# Reading a nanobody interface on glutaredoxin

The nanobody covers a patch of glutaredoxin where loops with exposed backbone run between helices bearing aromatic, aliphatic and acidic side chains.

Target sequence: MSSTQPEIIIYATKTCPFCTMAKSLLDGKGLTYDVIDVGTDRSMWQELQEKTGRNTVPQVFVGEQHIGGFDDLSAADRSGELDQILAK

Starting nanobody: QGQLVESGGGLVQPGGSLRLSCADAGDIQGNVALAWYRQAPGKERELVARIISATYTEYADFVKGRFTISRDNAKSTLYLQMNSLKPEDTAMYYCAREVYLMFGGVDTYWGQGTRVTVSA

Here is the predicted structure of the unmutated complex.
Amino acid sequence: MSSTQPEIIIYATKTCPFCTMAKSLLDGKGLTYDVIDVGTDRSMWQELQEKTGRNTVPQVFVGEQHIGGFDDLSAADRSGELDQILAK
Amino acid sequence: QGQLVESGGGLVQPGGSLRLSCADAGDIQGNVALAWYRQAPGKERELVARIISATYTEYADFVKGRFTISRDNAKSTLYLQMNSLKPEDTAMYYCAREVYLMFGGVDTYWGQGTRVTVSA
Repeated sequence: MSSTQPEIIIYATKTCPFCTMAKSLLDGKGLTYDVIDVGTDRSMWQELQEKTGRNTVPQVFVGEQHIGGFDDLSAADRSGELDQILAK
Repeated sequence: QGQLVESGGGLVQPGGSLRLSCADAGDIQGNVALAWYRQAPGKERELVARIISATYTEYADFVKGRFTISRDNAKSTLYLQMNSLKPEDTAMYYCAREVYLMFGGVDTYWGQGTRVTVSA
């Protein structure tokens, strides 16, 4: 069987309330995730902007799929789409 | 560009109510928050309430359920309903639009403020 959960990555900064809320949403679902602090790792900014077209935090990925910012993550959770993405 | 323009402040007795408005507050998509801050004489500007999404809001501890932040998407207007006002709520109230940037900053756009005075 495939692994039970794809890798989840949150690109974040330390003091962002949306980043805190994204973590809380995933914690409440019992999911594990990695946090990359882009405020201190400038090498990631250019790559992330090229991948997403965004310069804001958080940016959430499930595997290779860009979910988006907190508003996108929250909407995906409410609709059940996040659970579908995680099951793939 | 819309300028954040607050209104609705005034003089009110303790226990009274006011509703503050912030015109042209904008949308809350893309990791953008809308907030109310206040600054009392001799004090630092402090968060009152923040709306992060349709379902997520933050309130400062001193609010204790007395204030409600809301937004009218059709009018792009942010509101603060303030009930059970106390003299310590006397302050200049500011609307803010906060954009959370990946390189460690928050671009904050402020209104000019609206004054709230609560006096016995």

All structures and changes in binding here come from computation, not measurement. Each variant is built on and compared with the reference, the best design so far. Residues are numbered sequentially along each chain, not by an antibody scheme.

## Y56R + L101D

The binder's Y56, in CDR2, rests on target M21 and F70, while L101, in CDR3, grazes target T13, N55, T56 and V57. Is the Y56R + L101D variant a stronger or weaker binder than the starting design?

Prediction: Far weaker. No reliable pose emerges. New charges may suit these surroundings poorly, but neither mutation can be singled out.

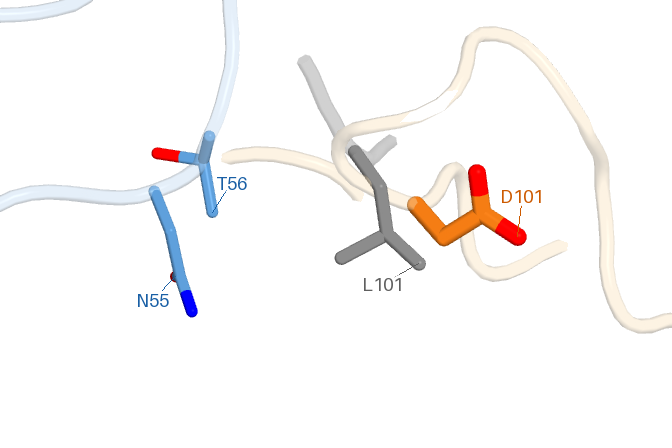
L101D beside target N55 and T56, with the old side chain gray, the new one orange and target residues blue. The close-ups each come from a single predicted structure, whose polar contacts are dashed; some don't hold up in repeat predictions, and the text doesn't count them.

## A33W

In CDR1, A33 sits against target F18. I need a binder at least as good as the reference: does A33W clear that bar?

Prediction: No, it falls short. The variant cannot be placed with confidence, perhaps because tryptophan needs more room than F18 leaves.

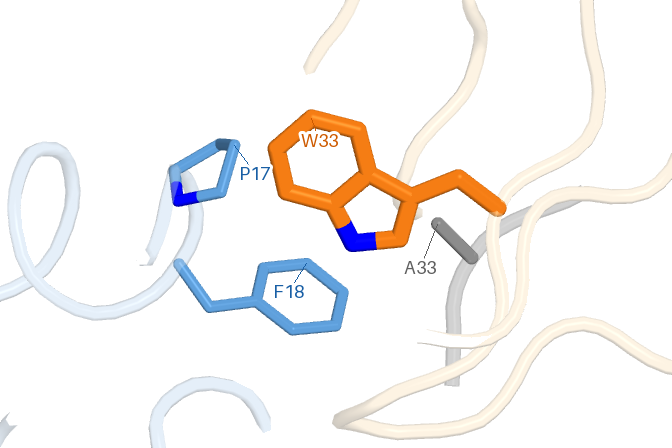
A33W beside target P17 and F18.

## G30S

The backbone of CDR1's G30 hydrogen-bonds to target T56 and D71. Does G30S compromise binding?

Prediction: No, it improves it, and this variant becomes the reference. Serine lies against target G69 and D71 and hydrogen-bonds to the backbone and side chain of D72. Its small hydroxyl probably suits this acidic edge.

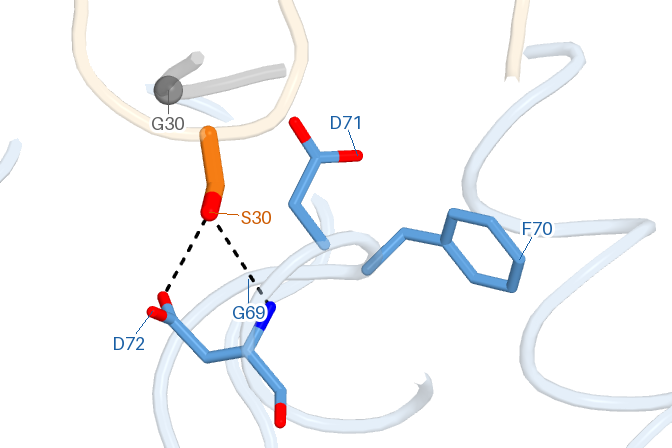
G30S with target G69, F70, D71 and D72.

## S30V

The binder's S30 now touches target G69 and D71 and bonds to D72. Would S30V be an improvement on the reference?

Prediction: No, a large step backward, with no dependable pose. Valine lacks the hydroxyl and probably crowds a polar spot with its branched side chain.

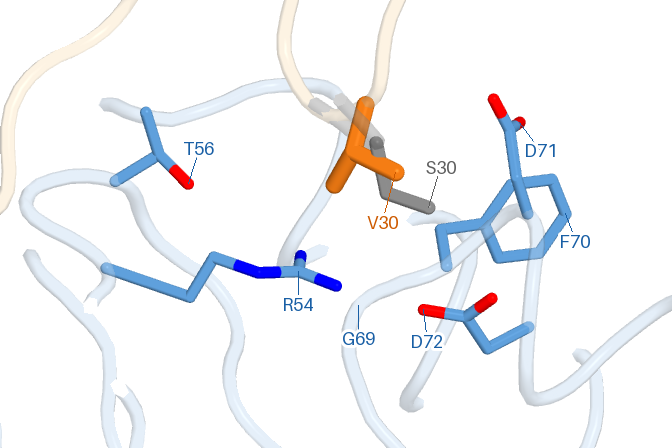
S30V near target T56, G69, D71 and D72.

## Y56L + M102Y

The binder's Y56 touches target M21. In CDR3, M102 nestles among target W45, L48, Q49 and N55, bonding backbone to backbone with N55. What does Y56L + M102Y do to binding?

Prediction: It impairs binding. L56 still meets target M21. Y102 keeps target W45 and N55 and adds a backbone hydrogen bond to W45, but trades L48 and Q49 for R54. Binder L101 also settles against target N55. Either the smaller residue at 56 or the altered fit at 102 could be responsible.

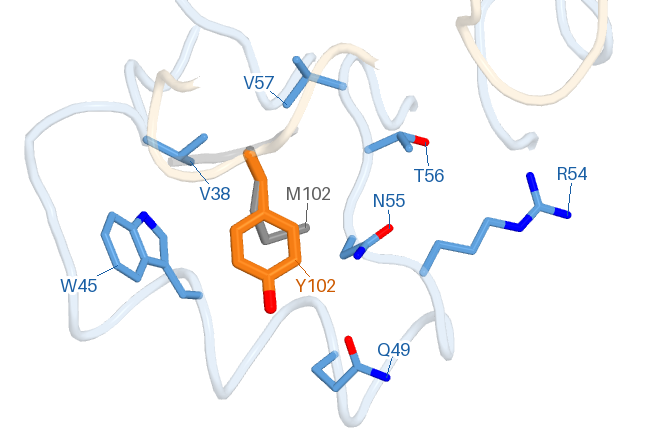
M102Y among target W45, Q49, R54 and N55.

## V32L

In CDR1, V32 only brushes target F18. Is binding worse or better with V32L?

Prediction: Much worse, and the pose is uncertain. So light a contact does not explain the loss, though leucine might disturb the shape of CDR1.

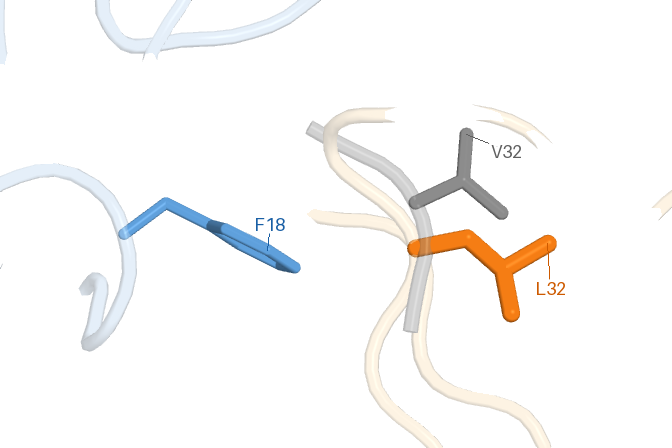
V32L beside target F18.

## V99I

In CDR3, V99 makes glancing contact with target T56. Is the V99I variant a stronger or weaker binder than the reference?

Prediction: Neither, about on par, so valine stays. Isoleucine touches T56 just as lightly, suggesting that its extra carbon finds little to engage.

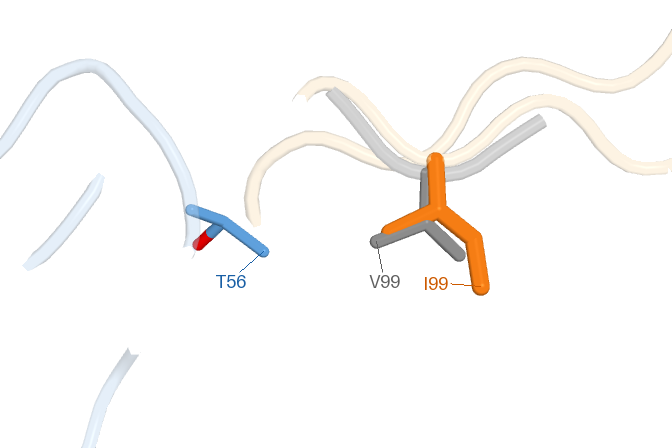
V99I beside target T56.

## N31W

In CDR1, N31 lies against target T56 and V57, hydrogen-bonding to T56 and to the backbone of V57, P58 and F70. Does N31W give a binder at least as good as the reference?

Prediction: No, it falls far short, without a convincing pose. A bulky indole probably cannot fit here or reproduce the amide's hydrogen bonds.

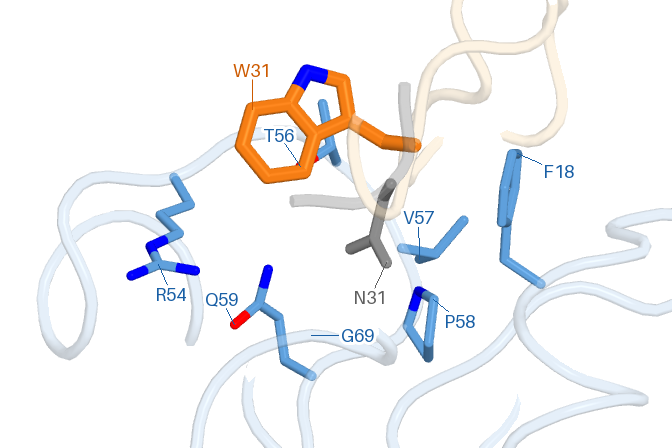
N31W among target F18, T56, V57 and P58.

## I52L

In CDR2, I52 covers target P17, F18 and M21. Does I52L compromise binding?

Prediction: No, it is an improvement, and L52 joins S30 in the reference. Leucine touches the same residues, so the contacts alone do not explain the gain. Its different branching may fit this hydrophobic patch more comfortably.

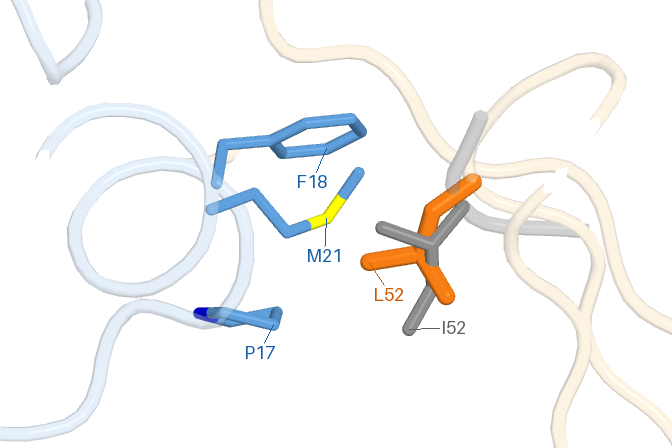
I52L against target P17, F18 and M21.

## L52F + F103T

The binder's L52 meets target P17, F18 and M21, and CDR3's F103 leans on target W45. Can we expect L52F + F103T to improve on the reference?

Prediction: Yes, and both mutations are carried forward. Each new residue keeps its predecessor's partners. Target D71 also gains a hydrogen bond from the backbone of binder N31 and a salt bridge with the binder's framework residue R71. Phenylalanine may cover the hydrophobic patch more fully, but the credit cannot be divided between the mutations.

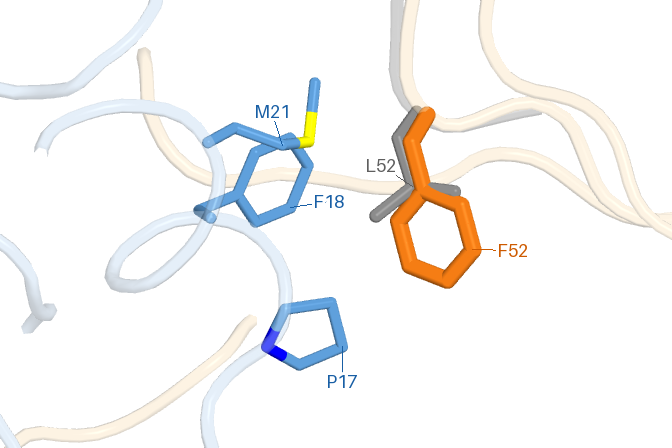
L52F against target P17, F18 and M21.

## N31M + M102V

The binder's N31 hydrogen-bonds to target T56, V57, P58, F70 and D71, while M102 contacts target W45, L48, Q49 and N55. How does N31M + M102V affect binding?

Prediction: It severely impairs binding, leaving no trustworthy pose. Methionine lacks asparagine's amide and valine lacks methionine's reach, so either or both may be at fault.

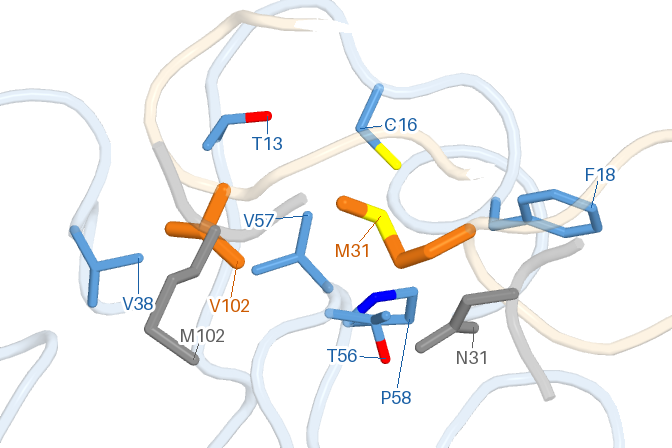
N31M + M102V laid onto the reference pose, near target F18, V38, T56, V57 and P58.

## M102F

The binder's M102 reaches target W45, L48 and Q49 and pairs with the backbone of N55. Is binding worse or better with M102F?

Prediction: Neither, it is about unchanged, and methionine stays. Phenylalanine retains target W45, L48 and N55, loses Q49 and adds a hydrogen bond from its backbone to W45. This site seems to accept either large nonpolar side chain.

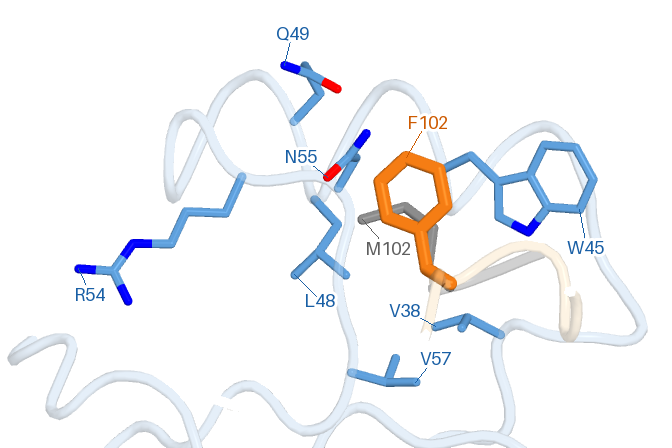
M102F among target W45, L48, Q49 and N55.

## Y100D + T103L

In CDR3, Y100 lies over target C16, P17 and F18 and bonds backbone to backbone with V57, while T103 touches target W45. Is the Y100D + T103L variant stronger or weaker than the reference?

Prediction: Far weaker. D100 keeps only the backbone bond, and L103 meets target R42 and W45. Binder V99 and M102 gain contacts, but target D71 loses its links to binder N31 and R71. Replacing a ring with a charge on a nonpolar surface is the likelier cause, though it is not tested alone.

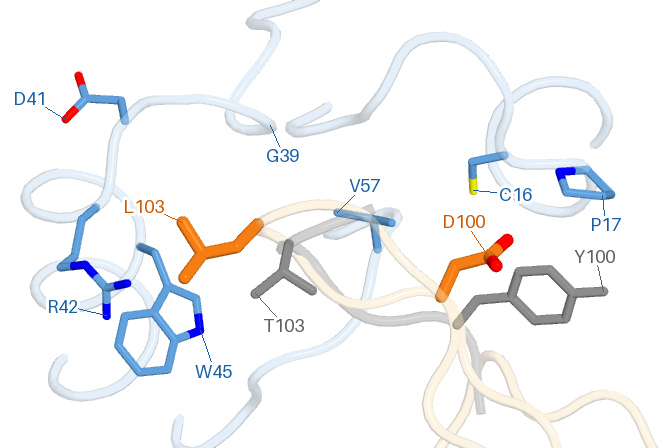
Y100D + T103L with target C16, P17, R42, W45 and V57.

## N31S

The side chain of binder N31 links target T56 with the backbone of V57, P58 and F70. If the bar is to match the reference, does N31S clear it?

Prediction: No, it misses by a wide margin. Serine keeps only contact with target T56 and the bond to V57. Binder S30 loses its bonds to the target backbone, and binder R71 loses its salt bridge. Serine is probably too short to sustain a network that also positions its neighbors.

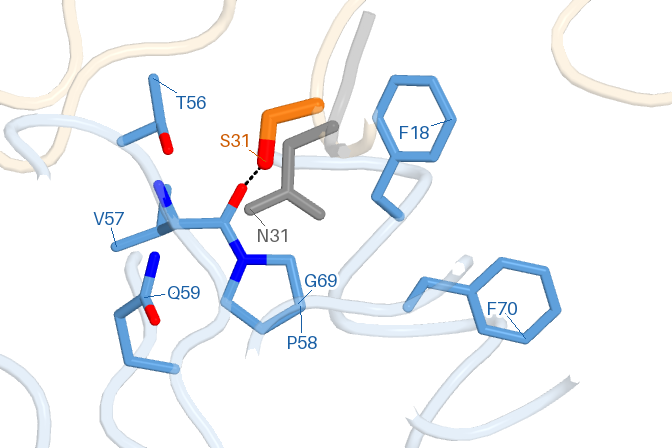
N31S among target T56, V57, P58 and F70.

## T103G

The binder's T103 rests on target W45. Does T103G compromise binding?

Prediction: No, it roughly matches the reference, which keeps threonine. Glycine only skims target G39 and W45, and binder R71 loses its salt bridge, while binder M102 gains target T56 and V57. Neither the side chain at 103 nor the bridge appears essential.

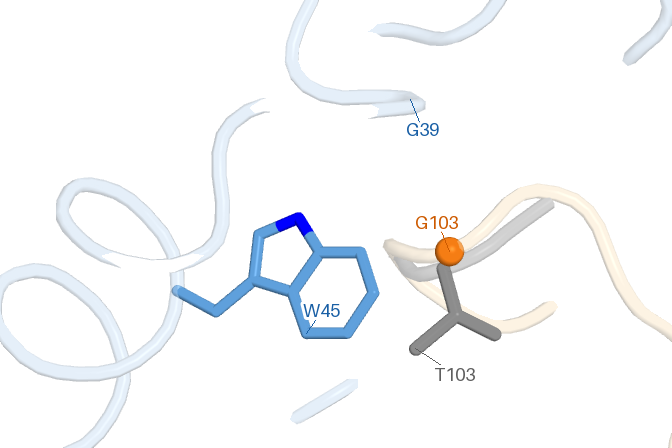
T103G beside target G39 and W45.

## A33V + M102D

The binder's A33 abuts target F18, and M102 lies among target W45, L48, Q49 and N55. Would A33V + M102D be an improvement on the reference?

Prediction: No, a major step backward, with no reliable pose. Valine may crowd F18, and aspartate may bury a charge beside W45 and L48, but their effects cannot be separated.

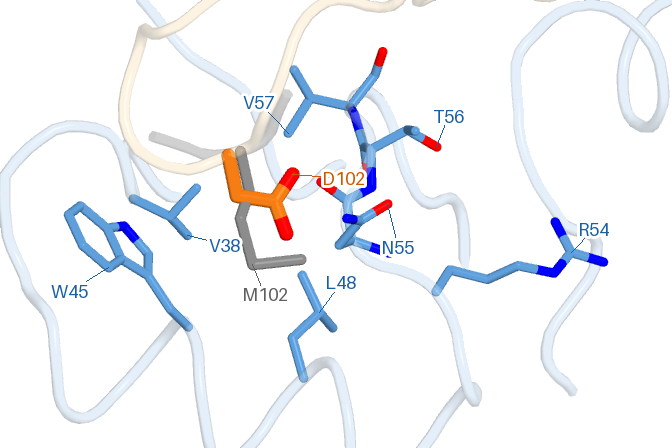
M102D laid onto the reference pose, near target W45, L48, R54 and N55.

## Which design ranks highest?

The best design carries G30S + I52F + F103T. It has a confidently modelled interface and is predicted to bind far better than the start.

Final nanobody: QGQLVESGGGLVQPGGSLRLSCADAGDIQSNVALAWYRQAPGKERELVARIFSATYTEYADFVKGRFTISRDNAKSTLYLQMNSLKPEDTAMYYCAREVYLMTGGVDTYWGQGTRVTVSA

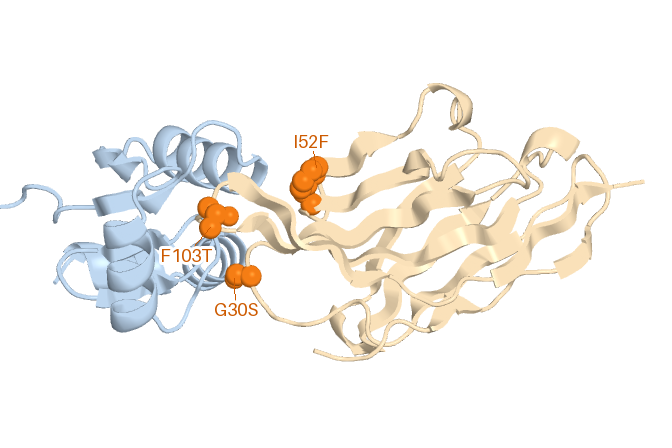
The final complex, with the target pale blue, the binder pale orange and side chains that differ from the start as orange spheres.

## What does this target want from a binder?

In CDR1, the predictions favor precise polar contacts: serine at 30 beside target D71 and D72, and asparagine at 31 to bond with the target's exposed backbone. They disfavor valine at 30, every replacement tried at 31, and added bulk at 32 or 33.

Around target P17, F18 and M21, they favor hydrophobic cover. At binder position 52, leucine outranks isoleucine, and phenylalanine does better still when paired with threonine at 103. The best design also keeps tyrosines at 56 and 100, although these are changed only alongside other mutations.

Beside target W45 and L48, methionine or phenylalanine suits binder position 102, while 99 and 103 allow some latitude. Every variant that brings charge to the nonpolar contacts is predicted to bind far worse, though each carries a second mutation.